Q: What surface of the target, a DUF3052 domain-containing protein from the Terrabacteria group, does this nanobody cover?
The target sequence is MSDPPAAAGKLQLQSGQTVALLNCPRALERTLLNDVDGLRRMDRDPASADAVIAFVIRSDELSTVARPAIDAGRRDALAWLAYPKGGRLGTDLNRDSLRAALEADGVQPVRQVALDDVWSALRLRPR
The starting nanobody is QVQLQESGGGLVQAGGSLRLSCAASGSTSSLYSMGWYRQAPGKQRELVAHSFSGGFTVYADSVKGRFTISRDNAKNTVYLQMNSLKPEDTAVYYCNAAERGEPIAGGKYWGQGTQVTVSS

The two are predicted to dock like this:
Amino acid sequence: MSDPPAAAGKLQLQSGQTVALLNCPRALERTLLNDVDGLRRMDRDPASADAVIAFVIRSDELSTVARPAIDAGRRDALAWLAYPKGGRLGTDLNRDSLRAALEADGVQPVRQVALDDVWSALRLRPR
Amino acid sequence: QVQLQESGGGLVQAGGSLRLSCAASGSTSSLYSMGWYRQAPGKQRELVAHSFSGGFTVYADSVKGRFTISRDNAKNTVYLQMNSLKPEDTAVYYCNAAERGEPIAGGKYWGQGTQVTVSS
Repeated sequence: MSDPPAAAGKLQLQSGQTVALLNCPRALERTLLNDVDGLRRMDRDPASADAVIAFVIRSDELSTVARPAIDAGRRDALAWLAYPKGGRLGTDLNRDSLRAALEADGVQPVRQVALDDVWSALRLRPR
Repeated sequence: QVQLQESGGGLVQAGGSLRLSCAASGSTSSLYSMGWYRQAPGKQRELVAHSFSGGFTVYADSVKGRFTISRDNAKNTVYLQMNSLKPEDTAVYYCNAAERGEPIAGGKYWGQGTQVTVSS
């Protein structure tokens, strides 16, 4: 049995991919970029990125910083929505309220992974 | 420590254009996003557009193709070019700014608003 995979492996990030990391905390950003050689940032054009991961803390951010990740989920790209675990960072988000909001916007969470002690991520696919 | 000042609102005929400006001052080095919300009387405040560090932008569906957000980082100023204005664009427009790693929508810093009125 191996150790749990690093956060980048849980997000299915691979060497040479383009990635948009939207509102990603600095420490986790550094970890993700160190875990996978040759990731290229595409934050300026998330629609063209191989992977889009948006970090949201409050439900009203689903219409702003989360938008490119939700759009990526609709087109079945590698899309993740990360949110704080257990009410941390003052979040009003949880898996149930996120599922309802995401499904209203044409995507569904199909997998959840823990990135660290603070953040979980939901893999988004078309509804 | 961050203050936002909007300008550029006014009265314009339908089909016309306006350009809004929002200048940020104070401790601006930590800002991640700057953008615009609007509120018409009796309605909830709604997103218009946001510009994020790294350059991507988000627009409300109702303004796509008509409004353009841009950002001058040297002046800590964001602009909203509003073309093909419609009466339903009439609202108070609020500048909003947020820091990286903290809540963005409904964020920490808001301007006082500038009125845009579009007559038919």

A: It covers a patch of loops, helices and strand. CDR2 lies across target L22, P46, V65 and P68, CDR1 meets target N23, and CDR3 stretches from target N23–R26 to I57–E61. Numbering is sequential along each chain, with no antibody scheme. All structures and outcomes here are computed, and none reflects a measured affinity.

Q: Each nanobody mutant is compared with the template, the best design so far. What does A105F in CDR3 do?

A: It makes a much poorer predicted binder. A105 rests against target D60, and the phenylalanine mutant cannot be placed reliably. A large ring may not fit where a methyl group sits beside this acidic residue.

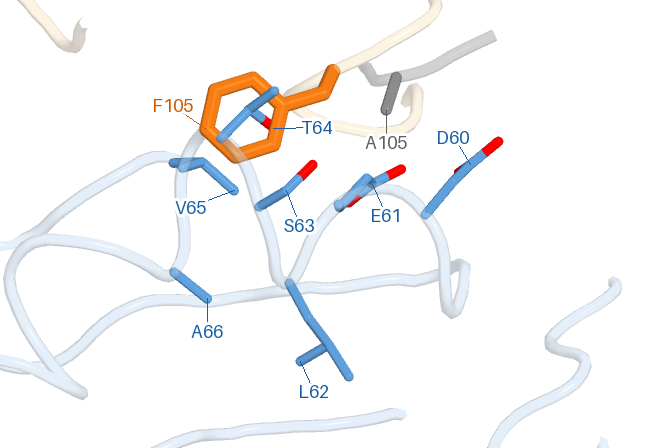
A105F is laid onto the earlier pose near target D60, E61 and T64, with the old side chain gray, the new one orange and target residues blue. Only one of the repeated predictions is pictured each time, with dashes for its possible hydrogen bonds; a bond that most other predictions lack is treated as absent in the text.

Q: What about Y32F in CDR1 together with P103L in CDR3?

A: The pair is disfavored by the calculation. In the template, Y32 touches target N23 and hydrogen-bonds to its backbone, while P103 lies against target I57 and R58. The mutant's binding mode is uncertain. Losing the hydroxyl or the proline's rigidity could each matter, and this mutant cannot separate them.

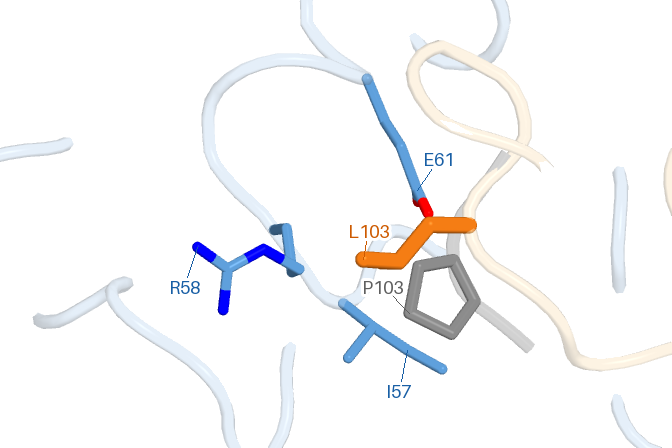
P103L is shown with target I57, R58 and E61.

Q: And F56S in CDR2?

A: This mutant is predicted to bind worse. F56 fills a hydrophobic patch made of target L22, P46, V65 and P68. Serine yields no dependable pose, probably because it is too small and polar to cover that surface.

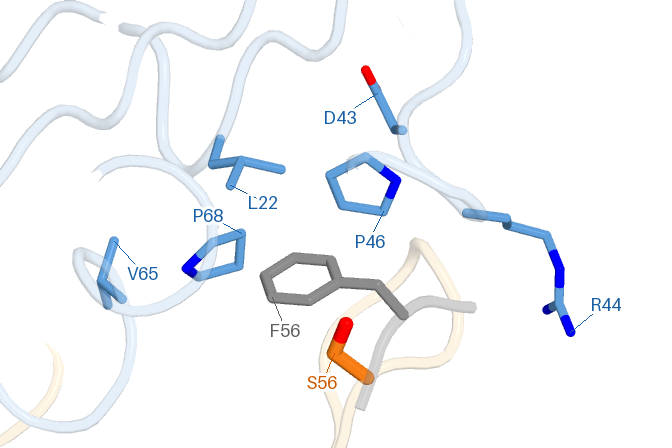
F56S is shown with target L22, P46, V65 and P68.

Q: How does Y32F fare alone?

A: It is a poorer predicted binder, so this mutation is a setback even without P103L. Phenylalanine keeps the ring but lacks the hydroxyl that bonds to the backbone of target N23. No clear pose emerges, which suggests that this bond helps position the nanobody.

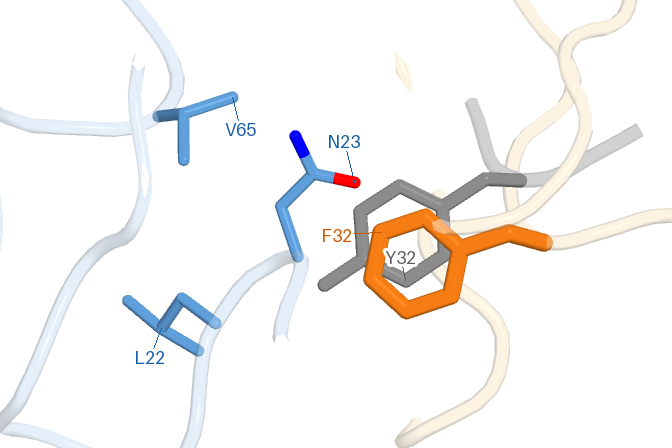
Y32F is shown with target L22, N23 and V65.

Q: What happens with G55K in CDR2 and R100K in CDR3?

A: The calculation disfavors them. G55 only grazes target R44, while R100 leans on target R26, despite their like charges, and hydrogen-bonds to the backbone of target C24. The mutant's placement is unresolved. Lysine at 100 may not reproduce arginine's bonding, and lysine at 55 adds positive charge near a target arginine, but neither explanation is tested alone.

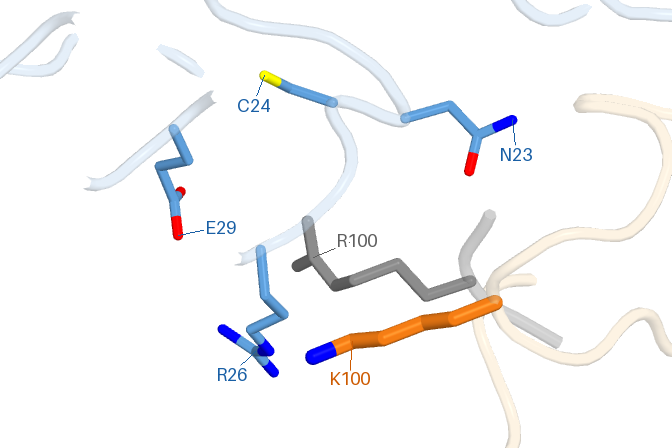
R100K is laid onto the earlier pose beside target N23, C24, R26 and E29.

Q: What does F56Y do?

A: It gives a much better predicted binder and becomes the template. Where phenylalanine touches target L22, P46, V65 and P68, tyrosine settles against P46 and P68, and the nanobody's Y32 gains contact with target L22. Together with the serine result, this suggests that position 56 needs an aromatic ring. No hydrogen bond appears for the new hydroxyl, so the contacts do not fully explain the size of the gain.

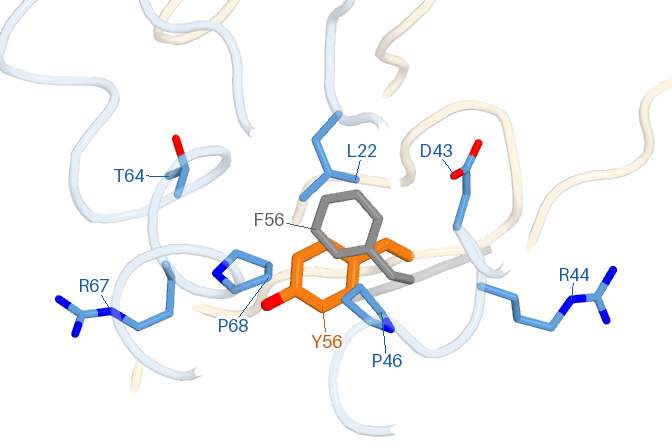
F56Y is shown with target L22, R44, P46 and P68.

Q: With Y56 in place, what about G101N in CDR3?

A: Predicted binding is worse. Asparagine keeps glycine's backbone hydrogen bond to target N23, adds a side-chain bond to that residue's backbone, and touches target P25. Elsewhere, however, Y32 loses target L22, R100 loses target C24, and A105 loses target E61. Making room for a side chain here seems to disturb the surrounding fit.

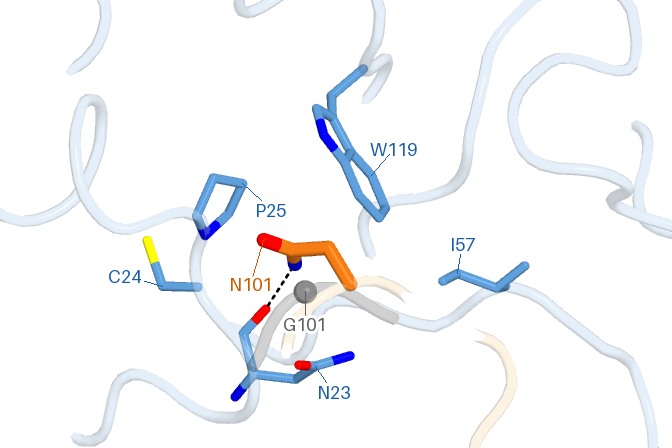
G101N is shown with target N23, C24, P25 and W119.

Q: And S30G in CDR1 with A98V in CDR3?

A: That combination is strongly disfavored by the calculation. S30 just brushes target R26, A98 makes no lasting contact, and the mutant has no trustworthy pose. Direct contacts explain little here. Glycine might loosen CDR1, or the branched valine might crowd the base of CDR3.

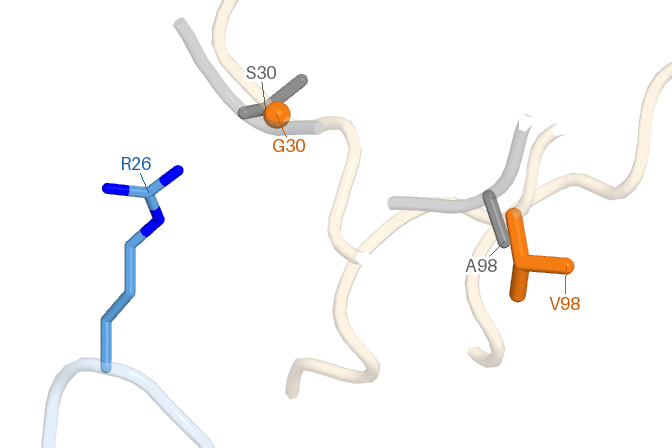
S30G and A98V are shown with target R26.

Q: What if A98V is paired with G106A, also in CDR3?

A: This mutant is predicted to bind much worse. Neither position touches the target consistently, before or after. Yet I104 loses its backbone hydrogen bond and its packing with target E61, and A105 comes away from target D60. The effect is probably indirect, through the shape of CDR3. A98V is common to this mutant and the previous one, which makes it a suspect, though it is not isolated.

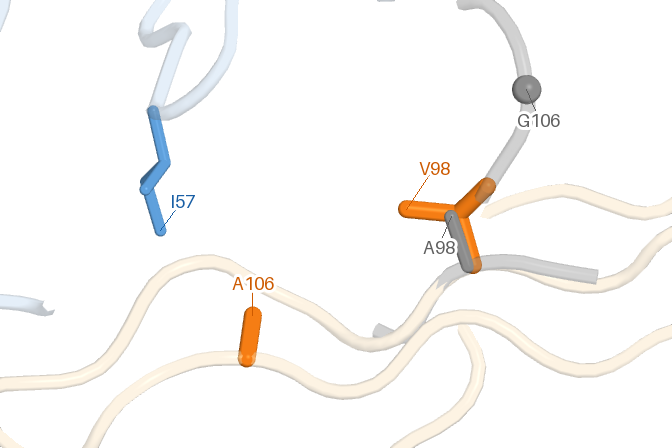
G106A and A98V are shown near target I57, with the old binder laid onto the new pose.

Q: How about Y32D with Y56F?

A: The result is a far poorer predicted binder. In the template, Y32 lies against target L22 and N23 and bonds to the N23 backbone, while Y56 covers target P46 and P68. The mutant cannot be positioned with confidence. Y56F alone would restore the much lower-ranked starting design, so the share due to Y32D is unknown, although a short, charged aspartate looks ill suited to a leucine surface.

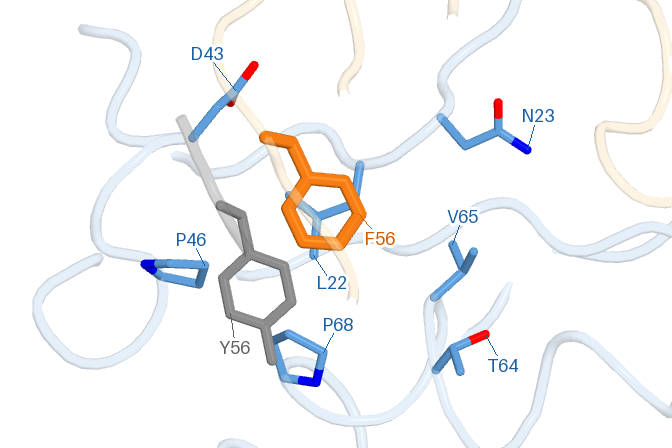
Y56F is shown with target L22, P46, V65 and P68.

Q: What do G106A and G107P do together in CDR3?

A: They are strongly favored by the calculation, and both carry forward into the new template. Neither glycine has a steady contact. A106 now meets target R58, while P107 stays clear of the target. F52 gains target L22, and I104 gains target N23 while giving up its packing against target E61. Replacing two flexible glycines may hold the loop in a suitable shape. Since G106A also appears in the disfavored pairing with A98V, its effect may depend on its partner, and neither mutation can take sole credit.

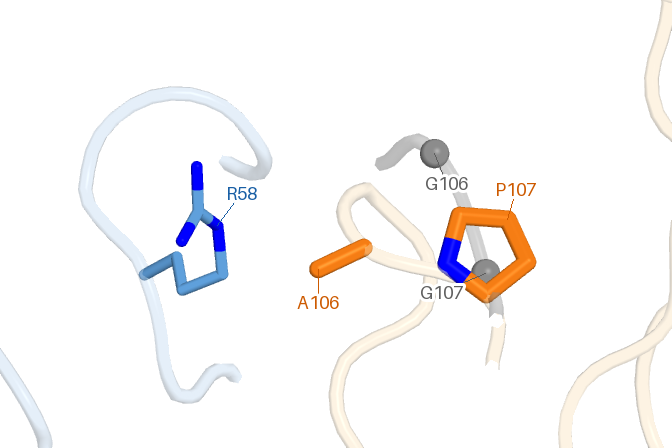
G106A and G107P are shown with target R58.

Q: On that template, what about G54A and Y56F in CDR2?

A: The mutant is predicted to bind far worse. A54 keeps glycine's backbone-to-backbone hydrogen bond with target R44 and adds contact with target D43. The ring at 56 still touches target L22 and P68 but trades P46 for V65. Meanwhile F52 loses target L22, R100 loses target P25, and I104 exchanges target V65 for E61. The drop agrees with the earlier preference for tyrosine at 56, so it cannot be pinned on G54A.

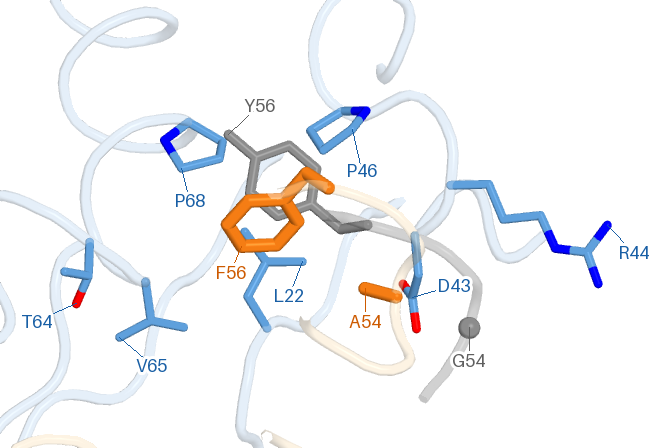
Y56F and G54A are shown with target D43, R44, P46, V65 and P68.

Q: What is the effect of F52N in CDR2?

A: It is a much poorer predicted binder. F52 sits against target L22 and V65, and with asparagine no convincing pose is found. A small polar amide is probably a poor substitute for a ring on these two hydrophobic side chains.

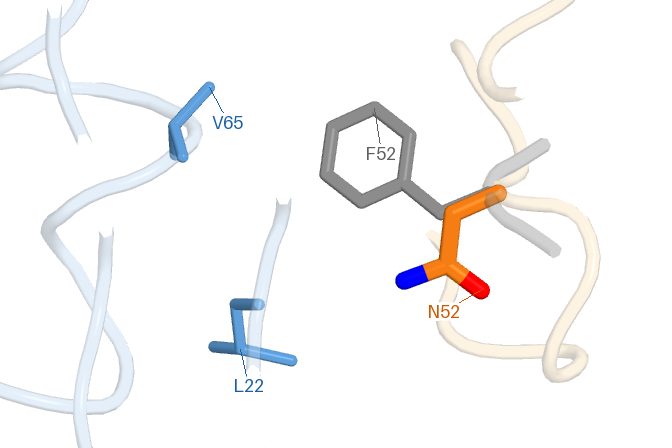
F52N is shown with target L22 and V65.

Q: And F52P with G54R?

A: The calculation heavily disfavors this pair. The template's F52 covers target L22 and V65, and G54 bonds backbone to backbone with target R44, whereas the mutant's binding mode is undetermined. Proline removes the aromatic ring, as asparagine does, and may bend CDR2. Arginine brings bulk and positive charge close to target R44. Either could be responsible.

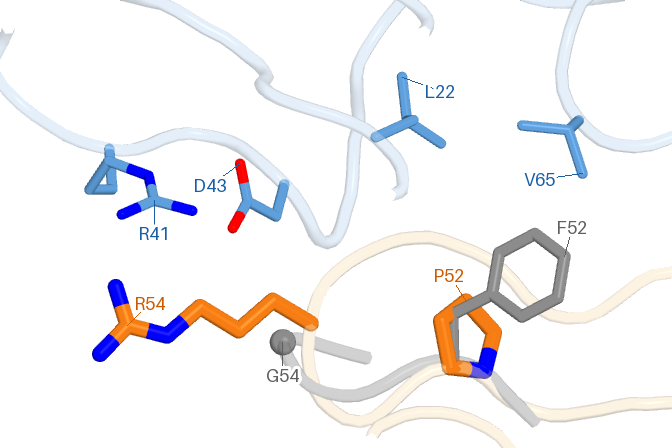
F52P and G54R are laid onto the earlier pose near target L22, R41, D43 and V65.

Q: What does G101A do?

A: It is predicted to bind much worse. Alanine retains the backbone hydrogen bond to target N23 and presses against target N23 and W119, but the pose shifts. L47 and F52 gain target T64, and K108 forms a salt bridge with target D60. In exchange, F52 and Y56 both leave target L22, and S29 loses its backbone bond to target R26. As with asparagine, a side chain at 101 adds local contacts while others disappear, suggesting that even a methyl group is too much.

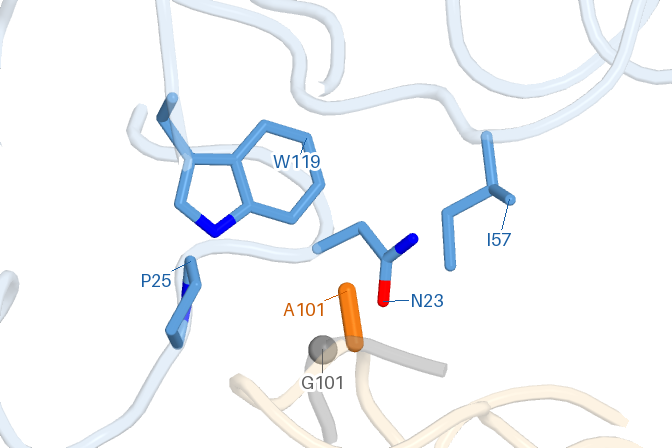
G101A is shown with target N23, P25, I57 and W119.

Q: Which design is best overall?

A: The one carrying F56Y, G106A and G107P. It has a confidently modelled interface and is a far better predicted binder than the start.
Its sequence is QVQLQESGGGLVQAGGSLRLSCAASGSTSSLYSMGWYRQAPGKQRELVAHSFSGGYTVYADSVKGRFTISRDNAKNTVYLQMNSLKPEDTAVYYCNAAERGEPIAAPKYWGQGTQVTVSS

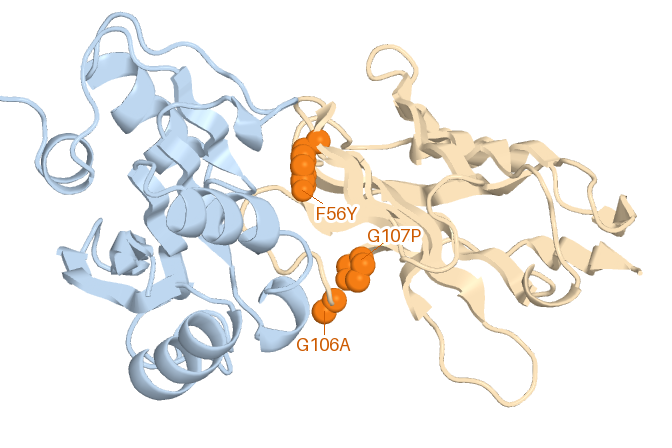
The whole final complex is shown with the target pale blue, the binder pale orange and the side chains that differ from the start as orange spheres.

Q: What does this target want from a binder?

A: The predictions favor aromatic cover for target L22, P46, V65 and P68, supplied by phenylalanine at nanobody position 52 and tyrosine at 56. Around target N23, they favor tyrosine at 32 for its hydrogen bond and glycine at 101 for a close backbone approach.

Along target I57–E61, the favored CDR3 keeps P103, I104 and a small A105, followed by the A106 and P107 pair. The best design also retains G54 against the backbone of target R44, and R100 in a salt bridge with target E29, though neither position is tested alone.

The predictions argue against small polar residues at 52 or 56, removing the hydroxyl at 32 or 56, adding a side chain at 101, and a bulky ring at 105. With less certainty, they also argue against valine at 98.